Scientist: What is the target, and where does the antibody sit?

Colleague: It is the FKBP-type domain of bovine FKBP2, a peptidyl-prolyl isomerase. The site is an aromatic pocket rimmed by loops.

Scientist: Here is the target sequence: GDVLHMHYTGKLEDGTEFDSSLPQNQPFVFSLGTGQVIKGWDQGLLGMCEGEKRKLVIPSELGYGERGAPPKIPGGATLVFEVELLKIE

And the starting antibody Fv: VH: QVQLVQSGAEVKKPGSSVKVSCKASGGTFTQYLISWVRQAPGQGLEYLGEVDPSNGKINYNKKFKGRVTITADKSTSTAYMELSSLRSEDTAVYYCAREPLSYVVLDPDQMYWGQGTMVTVSS VL: DVVMTQSPLSLPVTLGQPASISCRSSQSVVNSEGDNDLNWFQQRPGQSPRRLIYKAPNRASGVPDRFSGSGSGTDFTLKISRVEAEDVGVYYCMQDLQFPYTFGQGTKLEIK

Predicted complex (target, then binder):
Amino acid sequence: GDVLHMHYTGKLEDGTEFDSSLPQNQPFVFSLGTGQVIKGWDQGLLGMCEGEKRKLVIPSELGYGERGAPPKIPGGATLVFEVELLKIE
Amino acid sequence: QVQLVQSGAEVKKPGSSVKVSCKASGGTFTQYLISWVRQAPGQGLEYLGEVDPSNGKINYNKKFKGRVTITADKSTSTAYMELSSLRSEDTAVYYCAREPLSYVVLDPDQMYWGQGTMVTVSS
Amino acid sequence: DVVMTQSPLSLPVTLGQPASISCRSSQSVVNSEGDNDLNWFQQRPGQSPRRLIYKAPNRASGVPDRFSGSGSGTDFTLKISRVEAEDVGVYYCMQDLQFPYTFGQGTKLEIK
């Protein structure tokens, strides 16, 4: 339920970047554990502390499944996120 | 669950203004681009403009020549569209819609629409 | 502005049969990454629009697989492989390459 301010970069397993908060220098803000984000984020970010950096390797079952989110995220894709927790509200 | 609830129907006289609200729930307000689209009775869809609530960047359809003002209030998770100098041809259902700005949300390819607000301009 | 032209404007279809709607843009809607910035929307009677296809031919989440998009550049097609009663409504193509984003005039699909 806490509101997190995050920077992130998301890549496919082959290193292809599909999204990042860094180019605009705009933190991504969301409520943890409330279904605002993919399950891999809601589960994988539990217990993070301010200033912590974490690498998430999210299997497709906790990401976008067999469907994916084309064109950038193919079906069945494992998602690799590098995240940094900036602030907890 | 992402939802958009718009303010109620309005009846306005020509030359006046209308301000339609669009309250977002589900998801964090700044994660989504907010768009305004209208539909005159029996007609197609027409794009008015959009706002990115995270940075306040706005694009307006120049067809309306400054008659449209779009704003967003992060503290209330509400976007507004104001149309001034109303004419009878502005009679329409006004929709807000939002779509994700990121590939972290549940349905990054989804577009969520409000229920629509009927604005009737009559003399 | 980019002009979007749909055909037909009225499409009566027998239940269970296929339907096909054409959309032509006045200029290419291919973005710098090679994707088509072309969308298809469905608006059922009395309801708000719903996106079916984005960056054609990609089907949006939750949309039945009987809906498919095809085409590239300036010529696009929405197909429904087997029309069902709930498919009644108006279908719009929309380009989102160049602001202001523009819609076709709509195609009214009816069961005959």

Colleague: HC and LC mark the antibody's heavy and light chains, each numbered sequentially; unprefixed residues are the target's. All structures and binding outcomes here are computational estimates, not measurements.

Scientist: What happens with HC T to L at position 28 and V to F at position 104?

Colleague: That ranks far worse, so the start remains the working design. HC L28 loses hydrogen bonds to V29 and Q36. In the pocket, HC F104 on CDR-H3 loses valine's contact with F81 and backbone bond to I38.

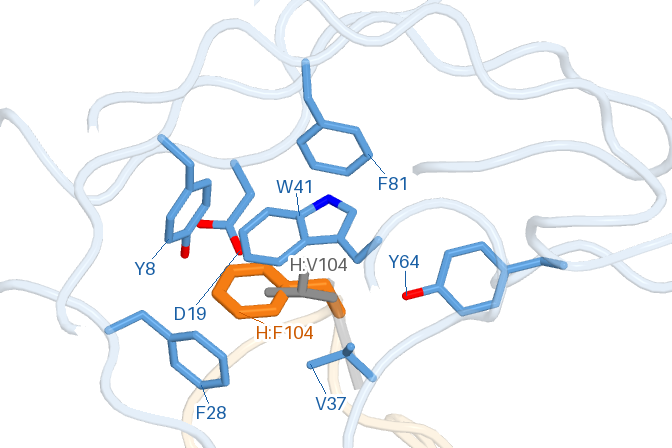
HC V to F at position 104 near Y8, W41 and F81, with the old side chain gray, the new orange and target residues blue. In every panel, a dashed line is a polar contact in that particular model; a bond that most other predictions lack is treated as absent in the text.

Scientist: And HC Q to L at position 31, with LC A to Q at position 60?

Colleague: The pair is expected to hurt slightly. Either CDR-H1 residue rests against F28, and LC position 60 still only grazes R67, so the contacts offer little explanation.

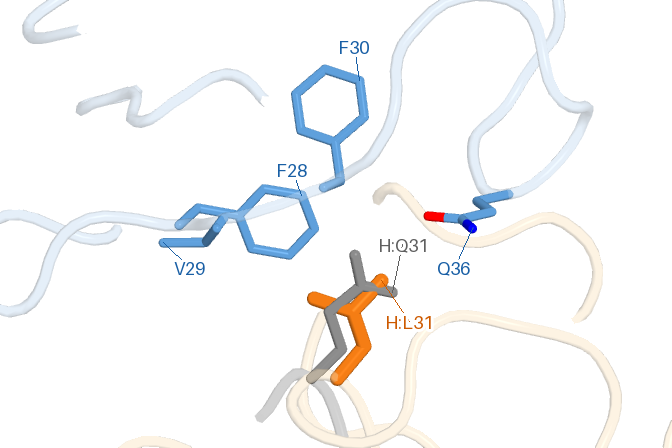
HC Q to L at position 31, beside F28 and V29.

Scientist: What about HC V to I at position 104 and D to E at position 109?

Colleague: It is predicted to be very harmful. HC I104 reaches V37 but loses F81 and its backbone bond to Y64. HC E109 keeps the negative charge yet loses the salt bridge to R67.

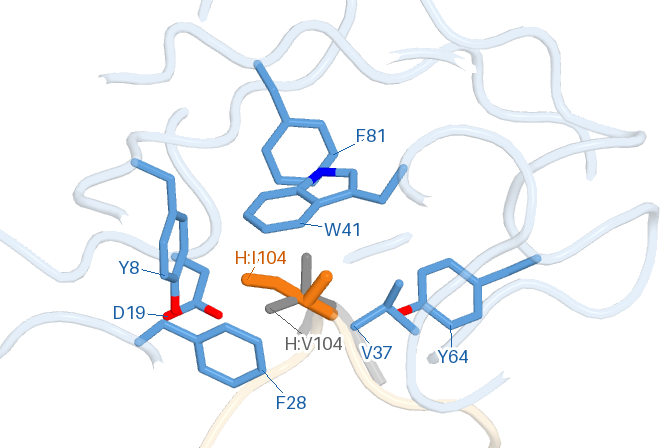
HC V to I at position 104, near V37, Y64 and F81.

Scientist: HC T to M at position 28, with S to K at position 102?

Colleague: This ranks worse. Methionine trades threonine's hydrogen bonds for packing, and lysine leans on F28. Nearby, HC V104 loses its Y64 bond and HC L106 leaves V37, suggesting a disturbed CDR-H3.

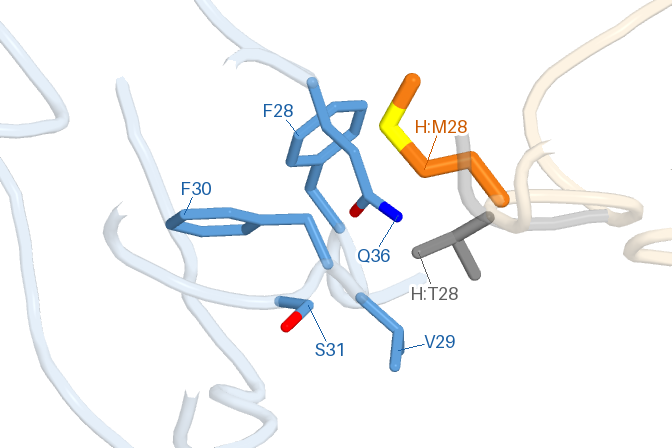
HC T to M at position 28, near F28, F30 and Q36.

Scientist: How about HC Q to N at position 31, plus LC N to F at position 58 and A to V at position 60?

Colleague: It ranks slightly better and becomes the working design. The shorter HC N31 adds a hydrogen bond to V29's backbone. LC F58, in CDR-L2, covers P71 as well as P70, and aromatic rings generally pack well against prolines. Either could contribute; LC V60 hardly reaches R67.

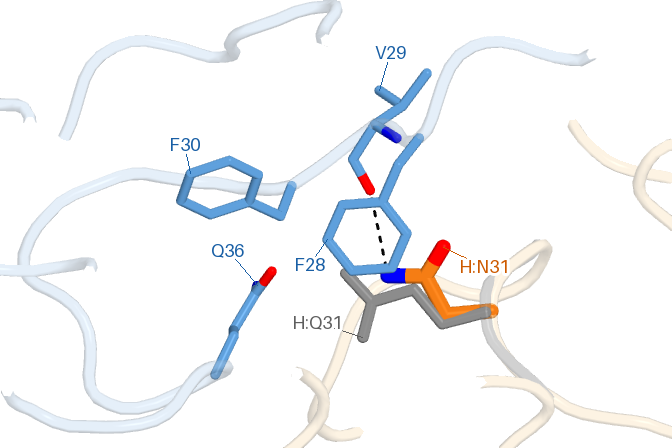
HC Q to N at position 31, beside F28 and V29.

Scientist: From there, LC E to Q at position 33 and F to Y at position 58?

Colleague: They are predicted to be slightly harmful. Tyrosine keeps both proline contacts, but neutral LC Q33 gives up a salt bridge to K72, a plausible cost.

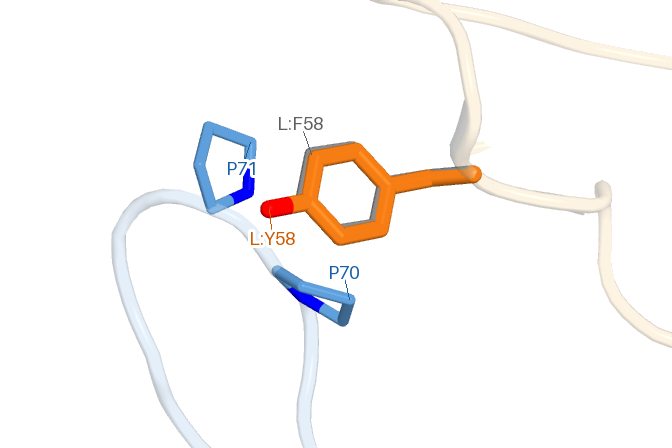
LC F to Y at position 58, beside P70 and P71.

Scientist: Take HC L to P at position 106, P to V at position 108 and D to P at position 109.

Colleague: Together they are expected to hurt. HC P106, lacking an amide hydrogen, loses the backbone bond with Q36, and HC P109 loses the R67 salt bridge. HC V108 stays against Y64.

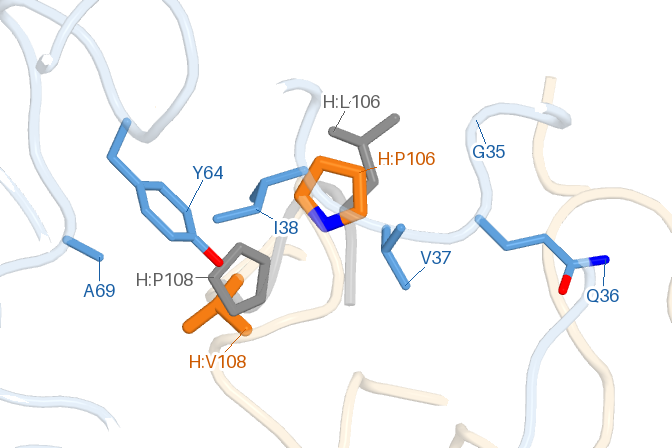
HC L to P at position 106 and P to V at position 108, near Q36 and Y64.

Scientist: What of HC S to H at position 54, V to F at position 104 and L to T at position 106?

Colleague: That design ranks worse. HC H54 loses a backbone bond to Q26, and HC T106 replaces hydrophobic packing with hydrogen bonds. HC F104 gains F18 and D19 while HC Y103 loses them, so the larger ring may displace its neighbor.

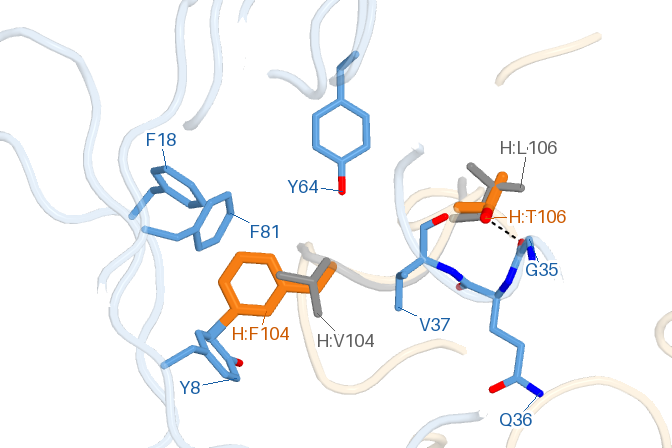
HC V to F at position 104 and L to T at position 106, near F18, V37 and F81.

Scientist: HC D to F at position 109, with LC P to S at position 57?

Colleague: These are predicted to be harmless, but bring no gain and are not kept. Phenylalanine's packing against A69 may offset the lost R67 salt bridge. LC position 57 makes no lasting contact either way.

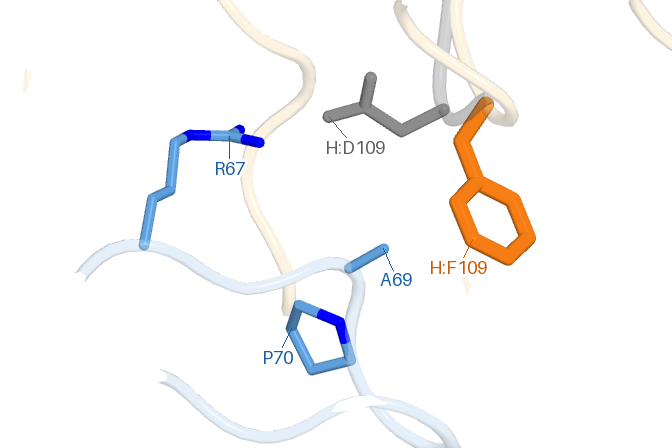
HC D to F at position 109, near R67 and A69.

Scientist: And HC S to G at position 54, V to I at position 105 and D to P at position 109?

Colleague: The combination ranks worse. Glycine loses the Q26 bond and proline the R67 salt bridge, while HC L106 loses its Q36 bond. Isoleucine preserves valine's contacts with F28 and Y64.

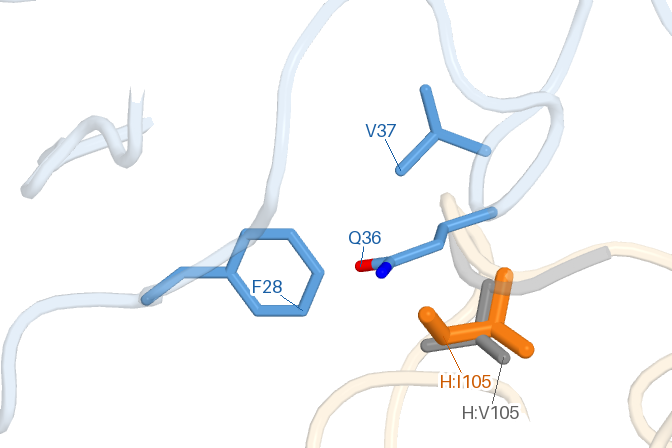
HC V to I at position 105, near F28 and V37.

Scientist: What about HC S to V at position 102 and V to N at position 104?

Colleague: They are expected to hurt badly. HC position 102 stays peripheral. HC N104 makes backbone bonds to Y8 and D19 but loses W41, F81 and I38; a polar amide probably suits this hydrophobic pocket poorly.

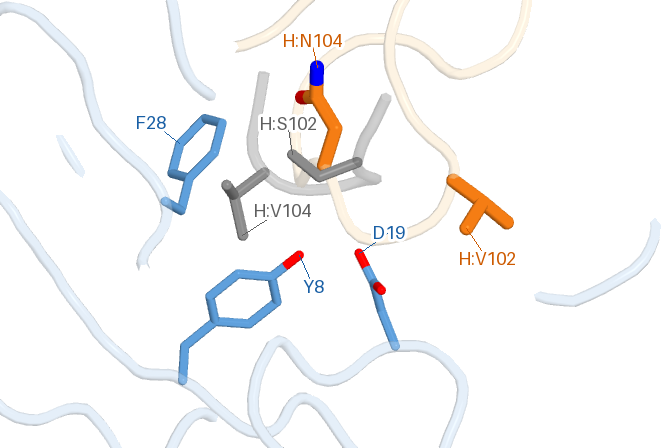
HC V to N at position 104 and S to V at position 102, near Y8, D19 and F28, with the old binder overlaid on the new pose.

Scientist: HC N to I at position 31, with V to S at position 104?

Colleague: This ranks far worse. HC I31 packs more widely but loses its V29 hydrogen bond. HC S104 bonds to D19 and leaves Y8, F28, W41 and I38, probably underfilling the pocket.

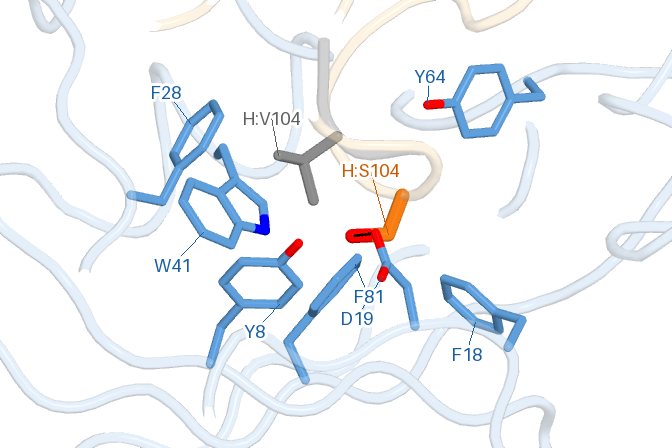
HC V to S at position 104, near D19, W41 and F81.

Scientist: How do LC V to E at position 60 and S to G at position 61 fare?

Colleague: They are predicted to be harmful. Both positions only brush R67 before and after. The effect may be indirect, since HC contacts with Q26, Y64 and V37 are lost.

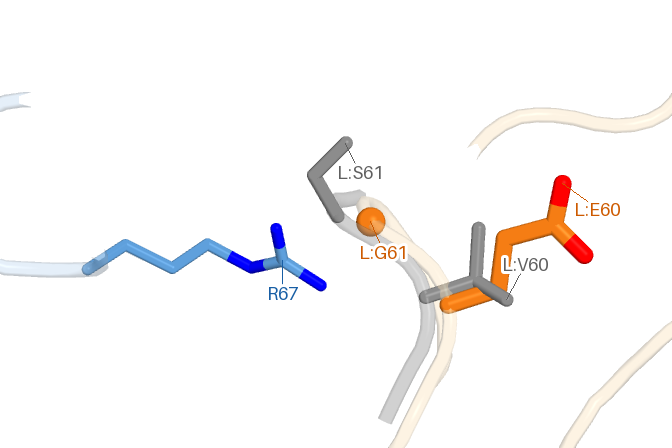
LC V to E at position 60 and S to G at position 61, beside R67.

Scientist: And HC V to I at position 105 with P to V at position 108?

Colleague: The pair is expected to help slightly and joins the working design. HC I105 still touches F28 and bonds to Y64 through its backbone, and HC V108 still lies against Y64. The unchanged contacts leave the gain unexplained.

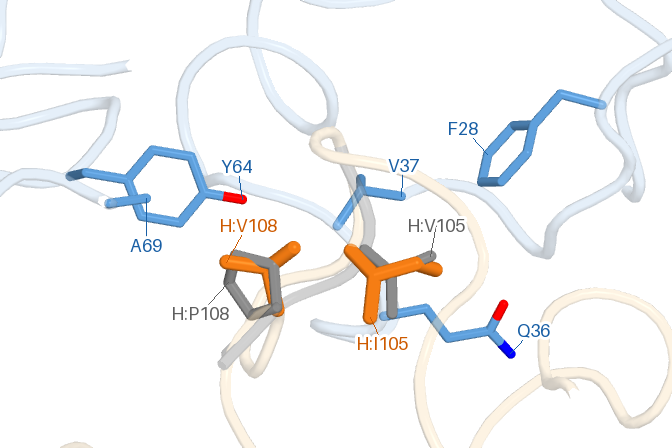
HC V to I at position 105 and P to V at position 108, near F28 and Y64.

Scientist: Consider HC Y to Q at position 103 and L to Y at position 106, with LC D to F at position 35.

Colleague: It ranks about the same and is not kept. HC Q103 loses A69, K72 and I73, while LC F35 adds K72 to its P71 contact. HC Y106 retains leucine's contacts. Losses and gains may cancel.

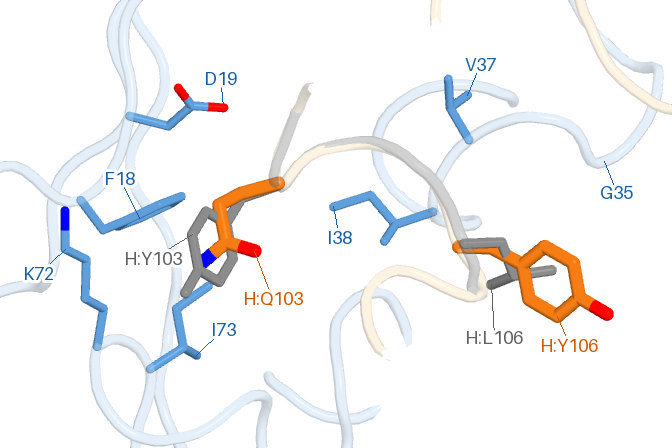
HC Y to Q at position 103 and L to Y at position 106, near V37, K72 and I73.

Scientist: LC D to T at position 35, with S to A at position 61?

Colleague: That probably ranks worse. Threonine keeps the P71 contact, but alanine lacks the hydroxyl with which LC S61 now bonds to R67.

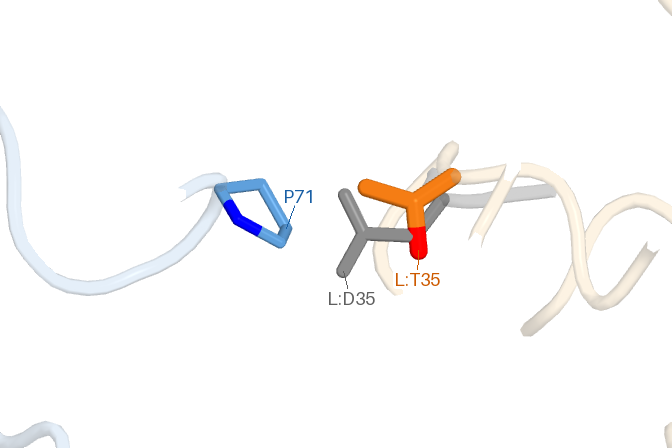
LC D to T at position 35, beside P71.

Scientist: What about HC L to Y at position 106 with LC D to V at position 35?

Colleague: This is predicted to be helpful, and both swaps are kept. HC Y106 holds the Q36 backbone bond and shifts its packing from V37 to Q36. LC V35, in CDR-L1, may suit nonpolar P71 better than charged aspartate does. Neither swap's share is isolated.

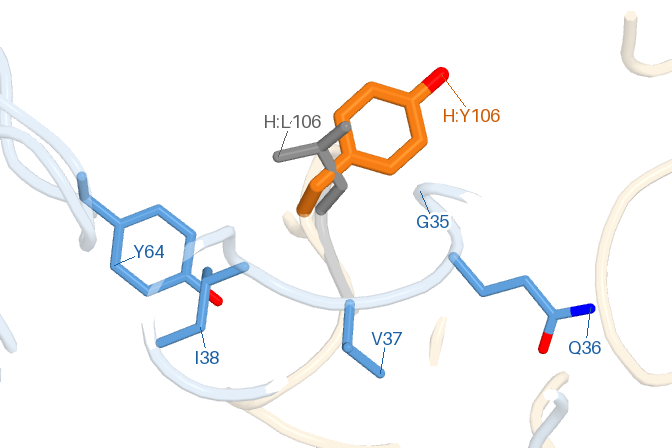
HC L to Y at position 106, near Q36 and V37.

Scientist: And HC V to M at position 104 and Y to Q at position 106, plus LC F to M at position 58?

Colleague: They are expected to hurt greatly. HC M104 loses V37 and F81, HC Q106 packs against V37 instead of Q36, and LC M58 loses P71. These flexible side chains may fit less snugly.

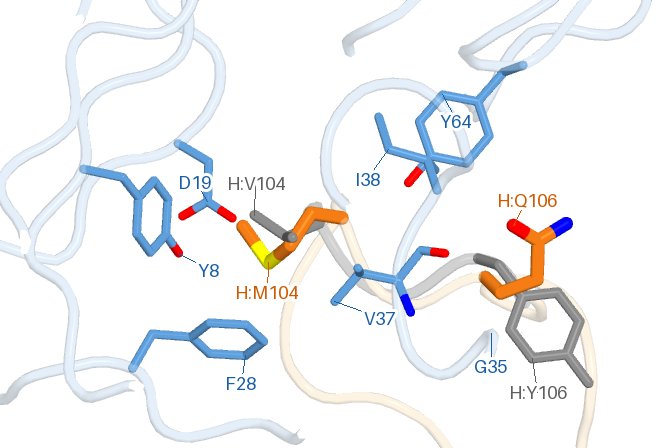
HC V to M at position 104 and Y to Q at position 106, near Y8, F28 and V37.

Scientist: Which design is best overall?

Colleague: The one carrying HC N31, I105, Y106 and V108 with LC V35, F58 and V60, which ranks far better than the start and has a confidently predicted interface. Its sequence is: VH: QVQLVQSGAEVKKPGSSVKVSCKASGGTFTNYLISWVRQAPGQGLEYLGEVDPSNGKINYNKKFKGRVTITADKSTSTAYMELSSLRSEDTAVYYCAREPLSYVIYDVDQMYWGQGTMVTVSS VL: DVVMTQSPLSLPVTLGQPASISCRSSQSVVNSEGVNDLNWFQQRPGQSPRRLIYKAPFRVSGVPDRFSGSGSGTDFTLKISRVEAEDVGVYYCMQDLQFPYTFGQGTKLEIK

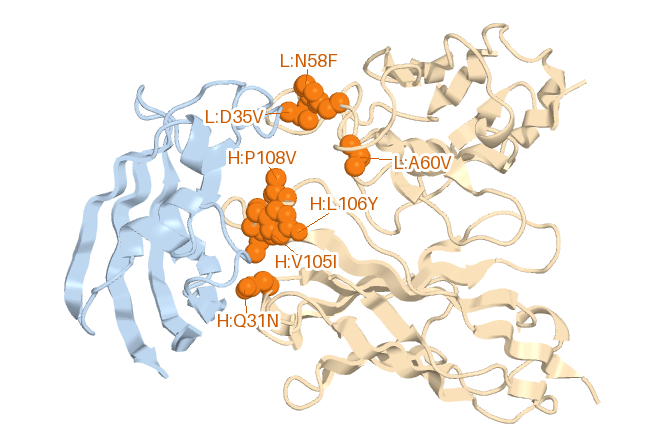
The final complex, with the target pale blue, the binder pale orange and side chains that differ from the start as orange spheres.

Scientist: So what does this target want from a binder?

Colleague: The predictions favor a compact, hydrophobic valine at HC position 104, filling the aromatic pocket with its backbone bonded to I38. Around it they favor aromatic HC Y103, nonpolar HC I105 and V108 against F28 and Y64, and HC Y106 with its backbone bond to Q36. At the rim they favor small hydrogen-bonding residues at HC positions 28 and 31, and nonpolar LC V35 and F58 over the target's prolines. Acidic partners suit K72 and R67, though the R67 salt bridge appears replaceable.

They disfavor larger or polar residues at HC position 104, long hydrophobic ones at HC position 28, and proline at HC positions 106 and 109. Every swap comes with others, so each preference remains an inference.